Student: A tyrosine sits beside an isoleucine on one of the target's helices, near a set of strands and loops. The target is a bacterial general stress protein with an FMN-binding split barrel domain, and the binder is a 64-residue minibinder.

The target sequence is: MNSVIKSEIRALRQNAHVAYIGSVNENGFPQIKGMLVLEHASMKTQYFSTNTSSKRVKQFLNNPKASVYYSDETRNKYKGALFTGTMEVCTDHDTKALLWRDGFEIYYPKGIDDEDYCVYKFTAETVNYYHGLSNLTLPIDDL

The starting design is: MTEEEKIEEIERLIEKIQKLAEELGVSKEINEAIMYILFNPAGDDKEKAIEKHERLLKYVEAMA

Predicted complex (target, then binder):
């Protein structure tokens, strides 16, 4: 039973182009932002590349509590997986080099060391799966 | 440029990029580049956003 749900969670993450990231702003309000998915991690870890100047960088530096939501809203599916954990803002050269992809010069003309290029490292603690009447929360280590 | 004029310039660049991409037949590479900029705009630095969109336009034009 749980093996089917674990497989569904993996598929939701593997097939998503966009993840929705939850953060907490300076006034304590939840914020949500769509982010393109990078594939460089385990089920516990997800990386995102972003601009250092984005508002969420300061939010996560102030409060690293985060969530990442993946969904399939295609006809007759409407499935979702909510990962809850922490977000680390990475500006070190080695992490940025690891996640650098050909073509990023369009966005970051100075290359890996471009000051507006940074990486989020999300580390999950739990995942909640939702589909129809199914609603199950698992520790991330069960995946 | 005023902040509003910068916003209008960014919108004009986006429209031009999307129209050109449609004319060329949207490839995976073009779509990924467009999506990355849409999800990673320059935040509050609209002059940098203009520069990024100008680079994207050049990239799409080179694919023509």
């Amino acid at each position: 039973m749980n093996s089917v749900i674990k497989s569904e969670i993996r598929a939701l993450r593997q097939n998503a182009h966009v993840a929705y990231i939850g953060s907490v702003n300076e006034n304590g309000f939840p914020q949500i932002k769509g982010m393109l998915v990078l594939e460089h991690a385990s089920m516990k870890t997800q990386y995102f590349s972003t601009n250092t100047s984005s508002k969420r960088v300061k939010q996560f530096l102030n409060n690293p509590k985060a969530s990442v939501y993946y969904s399939d809203e295609t006809r007759n599916k409407y499935k979702g997986a909510l990962f809850t954990g922490t977000m680390e803002v990475c500006t070190d050269h080695d992490t940025k080099a690891l996640l650098w992809r050909d073509g990023f010069e369009i966005y970051y003309p100075k290359g890996i060391d471009d000051e507006d290029y940074c990486v989020y490292k999300f580390t999950a603690e739990t995942v909640n799966y939702y589909h129809g009447l199914s609603n199950l929360t698992l520790p991330i280590d069960d995946l | 440029m005023t902040e509003e004029e910068k916003i209008e310039e960014i919108e004009r660049l986006i429209e031009k990029i999307q129209k050109l991409a449609e004319e060329l037949g949207v490839s995976k590479e073009i779509n990924e580049a467009i999506m990355y900029i849409l999800f990673n705009p320059a935040g509050d630095d609209k002059e940098k956003a203009i520069e990024k969109h100008e680079r994207l336009l050049k990239y799409v034009e080179a694919m023509a």

How should I read the comparisons?

Tutor: Every structure and every effect on binding comes from computation, not experiment. Each mutation is made in the binder, on the best design so far. The starting design has no reliably predicted position on the target.

Student: Is it true that A42M would leave binding unaffected?

Tutor: Yes, predicted binding is essentially unaffected. With either alanine or methionine at this loop position, the binder cannot be placed with confidence, so there are no contacts to compare. The starting design stays.

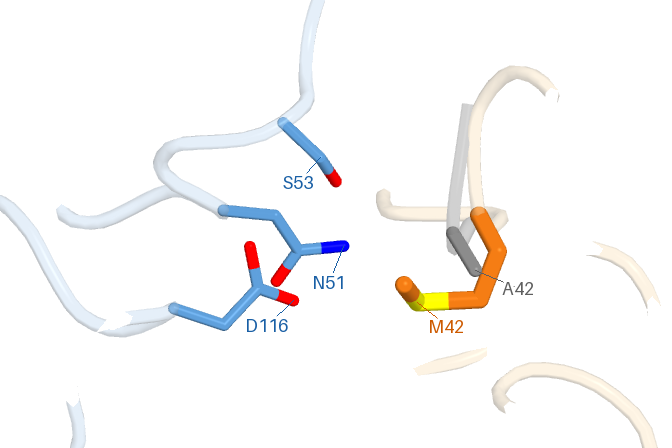
A42M is shown with the old side chain in gray, the new one in orange, and target N51, S53 and D116 in blue. In every panel, a dashed line is a polar contact in that particular model; the text counts only contacts that most of the models share.

Student: Explain briefly how A33M changes binding.

Tutor: It boosts predicted binding and is kept. The binder now takes a defined position, with this helix 2 methionine against target G103 and I106 and its backbone hydrogen bonded to target Y107. The longer side chain probably reaches a surface that alanine cannot.

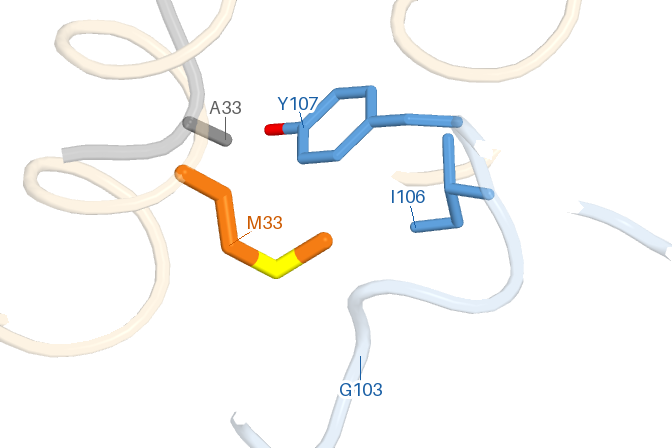
A33M is shown with target G103, I106 and Y107.

Student: Does N40H improve affinity?

Tutor: No, predicted affinity drops. In helix 2, the asparagine hydrogen bonds to target T50 and, through its backbone, to target N51. With histidine the placement becomes uncertain, perhaps because a ring cannot fit where the small amide does.

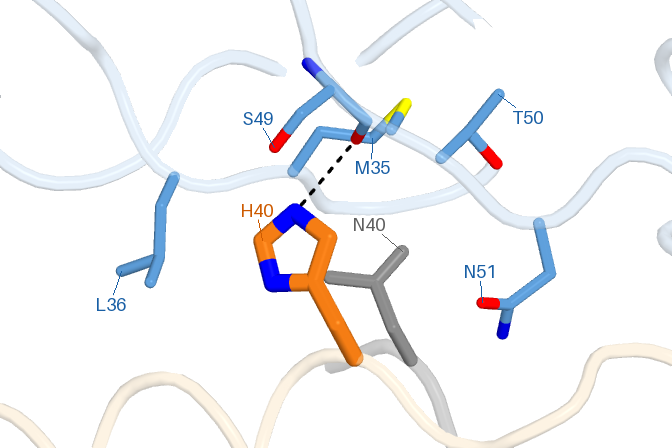
N40H is shown with target M35, L36, S49, T50 and N51.

Student: Does the M33Q variant still hold on as well?

Tutor: Yes, it is predicted to hold even better, and it becomes the best design so far. Glutamine preserves methionine's contacts and adds packing and a side-chain hydrogen bond with target Y107, so similar reach with a polar tip seems useful. Elsewhere, binder D44 engages target K55, and binder K48 forms a salt bridge with target D116.

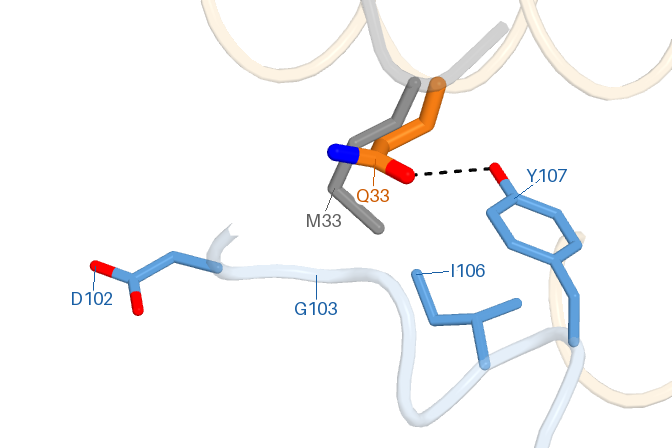
M33Q is shown with target D102, G103, I106 and Y107.

Student: Would R55T leave binding unaffected?

Tutor: No, predicted binding falls sharply. This helix 3 arginine lies against target I106 and P109 and hydrogen bonds to the I106 backbone. Threonine is presumably too short to do the same, and no dependable arrangement emerges.

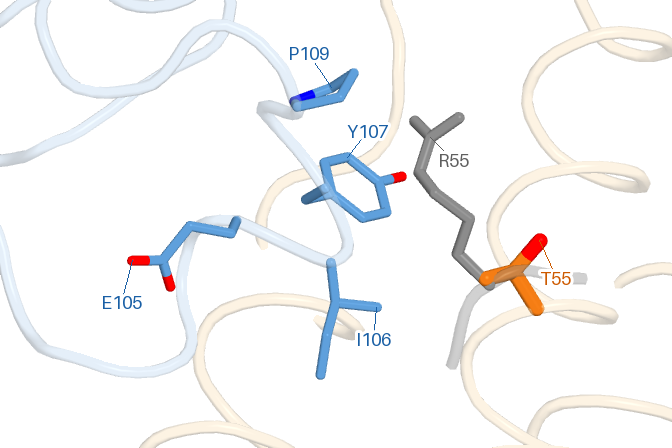
R55T is shown with target E105, I106, Y107 and P109.

Student: How does P41G change binding?

Tutor: It boosts modelled binding and is carried forward. The loop proline only grazes target N51, whereas glycine makes a backbone hydrogen bond to it, plausibly helped by its flexibility and free backbone NH. Binder N40 gains contacts with target M35 and L36. Binder Y36 trades packing on target S49 for a hydrogen bond and loses touch with target Y108.

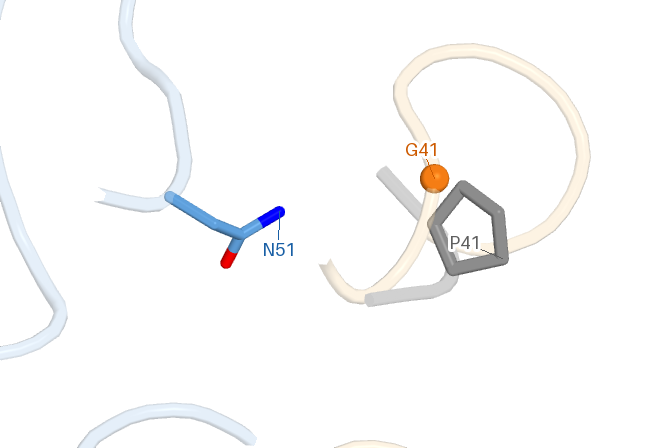
P41G is shown with target N51.

Student: Do D44L and K52Q together improve affinity?

Tutor: No, predicted affinity is about steady, and neither is kept. In the loop, leucine gives up aspartate's contacts with target S53, S54 and K55. In helix 3, glutamine loses lysine's bond to target N51 and salt bridge with target D116, but bonds to the target Y107 backbone. New contacts from binder E32 and M35 to target H17 may offset the losses.

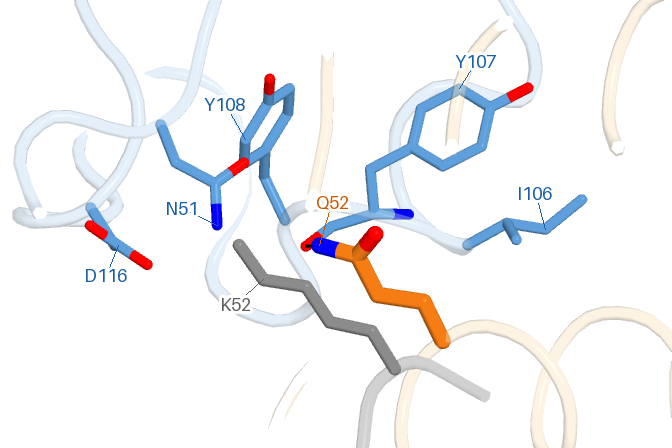
K52Q is shown with target N51, I106, Y107, Y108 and D116.

Student: Does the L56A variant hold on as well as before?

Tutor: No, it is predicted to hold far less well. The helix 3 leucine only brushes target I106 and Y107. Alanine packs against them, but the binder shifts, and its Q33 leaves target G103 and I106. Leucine may act as a spacer that keeps the binder seated.

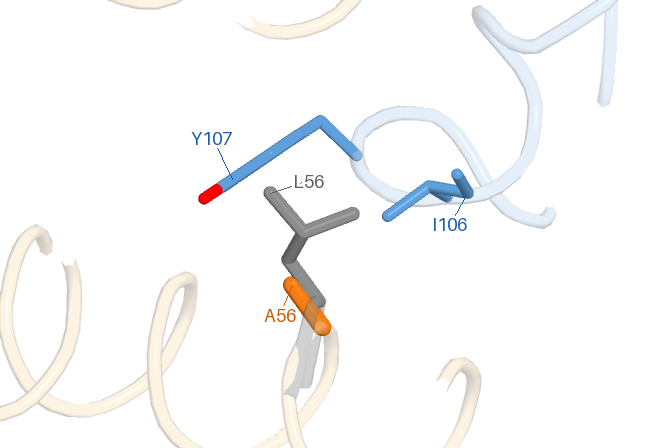
L56A is shown with target I106 and Y107, with the old binder laid onto the new pose.

Student: Is it true that N40M would make no difference?

Tutor: No, computed binding drops steeply. Asparagine now hydrogen bonds to the backbones of target L36 and S49, which a methionine side chain cannot reproduce. Methionine contacts target T50, N51 and Y108 instead, apparently a poor exchange.

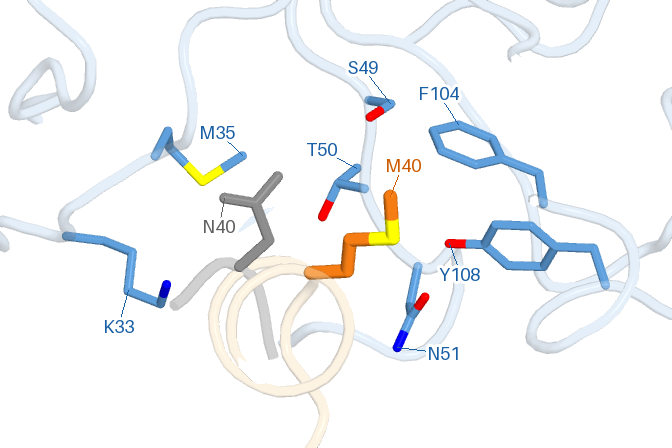
N40M is shown with target residues including M35, S49, T50, N51 and Y108.

Student: What does D45A do?

Tutor: It erodes predicted binding. Either residue at this loop position only skims target S53, so local contacts do not explain the result. The effect may be indirect, since binder D44 and R55 each lose hydrogen bonding to the target backbone.

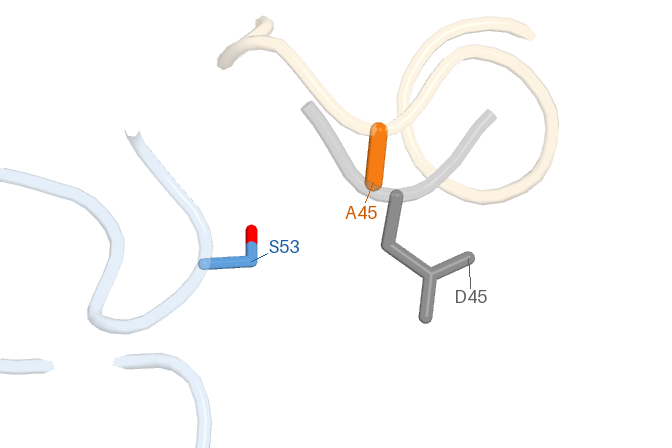
D45A is shown with target S53.

Student: Tell me whether Q33S improves affinity.

Tutor: No, expected affinity drops greatly, and the binder has no clear placement. Serine is polar too, but probably too short to lie across target G103 and I106 while bonding to target Y107.

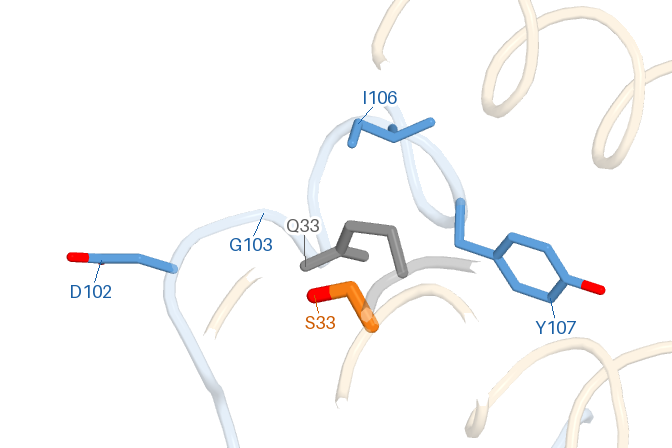
Q33S is shown with target D102, G103, I106 and Y107.

Student: With D44L alone, does the binder hold on as well?

Tutor: No, it holds less well in the prediction. Aspartate's hydrogen bonds with target S53 and K55 give way to a glancing contact with the latter. Since the earlier pair comes out about even, K52Q seems to compensate when leucine is present.

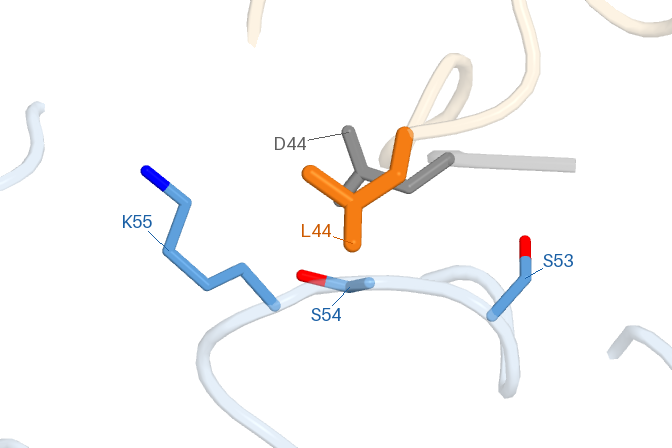
D44L is shown with target S53, S54 and K55.

Student: Would L56Y leave binding as it is?

Tutor: No, predicted binding is much weaker. Leucine's light touch on target I106 and Y107 is replaced by an uncertain placement. With alanine also faring badly, this position seems to need an intermediate size.

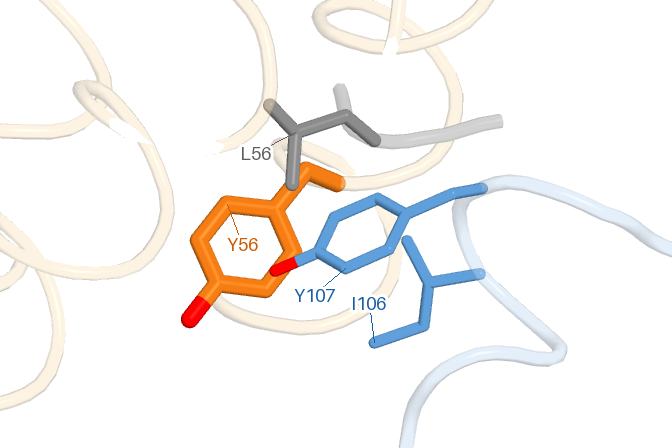
L56Y is shown with target I106 and Y107.

Student: Explain how G41R changes binding.

Tutor: It severely erodes modelled binding. Arginine keeps the backbone bond to target N51 and adds contacts with target S49, F104, Y107 and Y108. However, binder Y36 and N40 lose their hydrogen bonds to target S49, suggesting that the large newcomer displaces its neighbors.

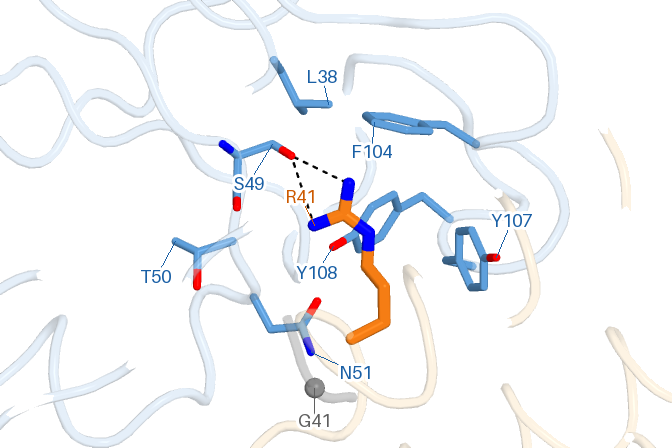
G41R is shown with target residues including S49, N51, F104, Y107 and Y108.

Student: Does G43S improve affinity?

Tutor: No, predicted affinity falls a long way. This loop glycine sits lightly against target N51, S53 and S54, and with serine no convincing complex appears. The loop may need glycine's small size or backbone freedom, though the contacts do not settle that.

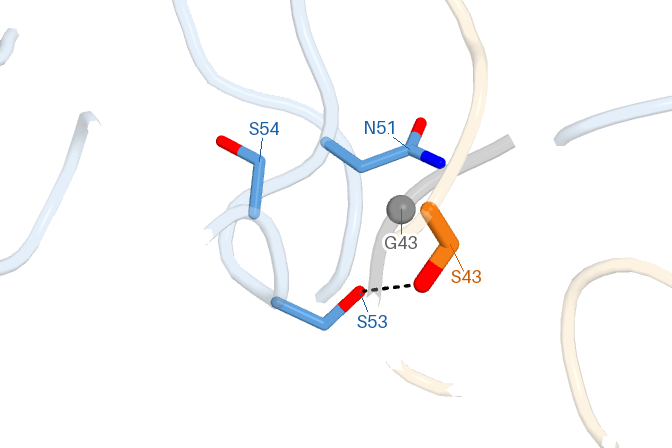
G43S is shown with target N51, S53 and S54.

Student: Does the variant with I30V and M63Q still hold on as well?

Tutor: Yes, it is predicted to hold far better, and both mutations are kept. Neither position 30 in helix 2 nor 63 in helix 3 consistently touches the target, before or after. Binder E32 gains a hydrogen bond to target H17, and binder Y36 now packs against target S49 and bonds to its backbone. The helices may settle differently, but neither mutation can be credited alone.

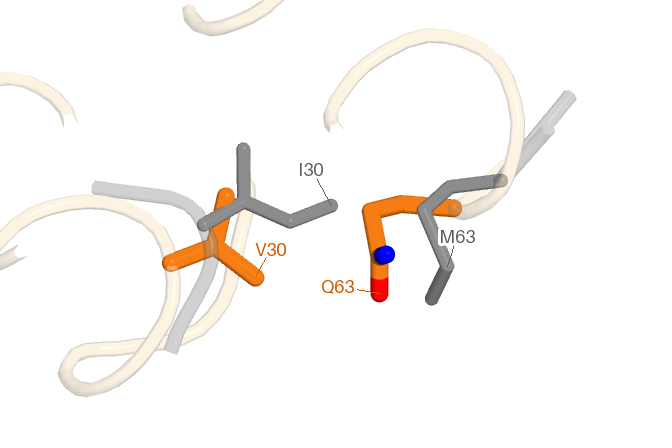
I30V and M63Q are shown, with no target residue close enough to be drawn.

Student: Is binding unaffected by N40L with D45M?

Tutor: No, computed binding drops heavily. Leucine packs against target S49, Y107 and Y108 but forfeits asparagine's bonds to the target L36 and S49 backbones, while methionine rests on target S53. The loss echoes N40M, although this variant cannot separate the mutations.

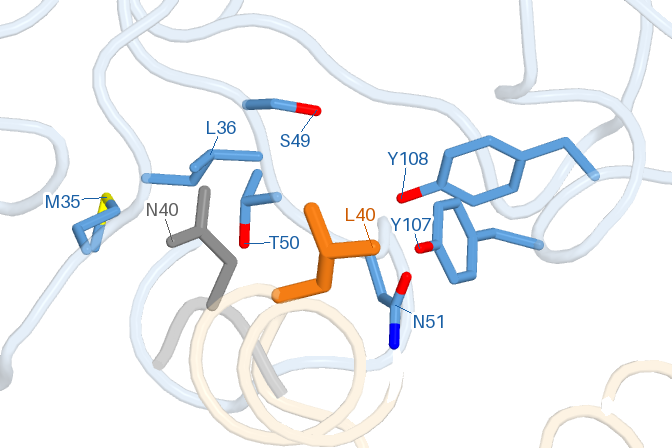
N40L is shown with target residues including L36, S49, Y107 and Y108.

Student: How do F39R and A42S together change binding?

Tutor: They strongly erode predicted binding. In helix 2, arginine retains phenylalanine's contacts with target V18, K33 and L36 and adds target M35. Serine, like alanine, hardly meets the target, and binder E32 loses its bond to target H17. A charge on that hydrophobic patch may be costly, but neither mutation is isolated.

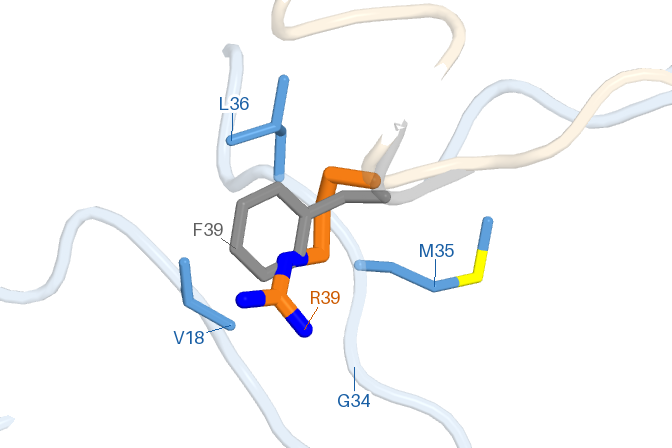
F39R is shown with target V18, G34, M35 and L36.

Student: Does R55K improve affinity?

Tutor: No, predicted affinity is far lower. Lysine keeps the charge and still rests on target I106, but loses the bond to its backbone and the packing against target P109. Together with R55T, this suggests that arginine's broad, hydrogen-bonding tip matters.

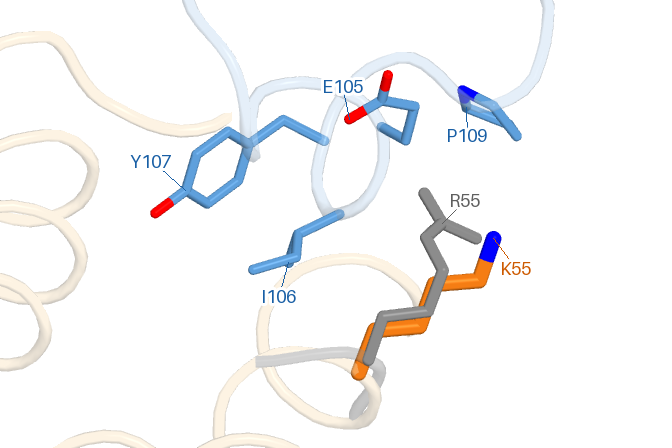
R55K is shown with target E105, I106, Y107 and P109.

Student: Which design is best overall?

Tutor: The one carrying I30V, A33Q, P41G and M63Q. Its predicted binding is far better than the starting design's, and its interface is modelled with confidence.

Its sequence is: MTEEEKIEEIERLIEKIQKLAEELGVSKEVNEQIMYILFNGAGDDKEKAIEKHERLLKYVEAQA

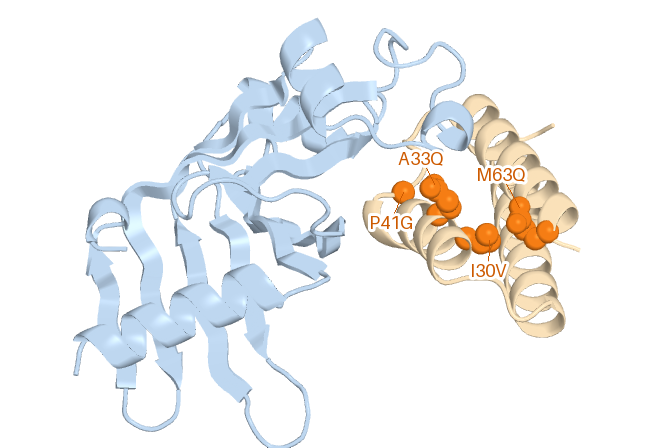
The final complex is shown with the target in pale blue, the binder in pale orange, and side chains that differ from the start as orange spheres.

Student: What does this target want from a binder?

Tutor: The predictions favor a mix of packing and hydrogen bonding around target I106 and Y107. That means a long side chain with a polar tip, glutamine, at binder position 33, arginine at 55 and a medium-sized leucine at 56. Binder Y36, I37 and Y59 also pack in this region, though no variant tests them.

Along the target strands, they favor asparagine at binder position 40, bonding to the backbone, and possibly a hydrophobic residue at 39. Beside target N51 through K55, they favor a binder loop with glycines at 41 and 43 and aspartates at 44 and 45. Binder K48 and K52 pair with target E115 and D116, although the need for those charges is not established. Away from the interface, V30 and Q63 are favored as a pair in the binder.

The predictions argue against shortening binder residues 33 or 55, replacing the loop glycines, or putting hydrophobic side chains at 40, 44 or 45. They also warn against judging a mutation by its own new contacts, since these can come at the expense of those its neighbors already make.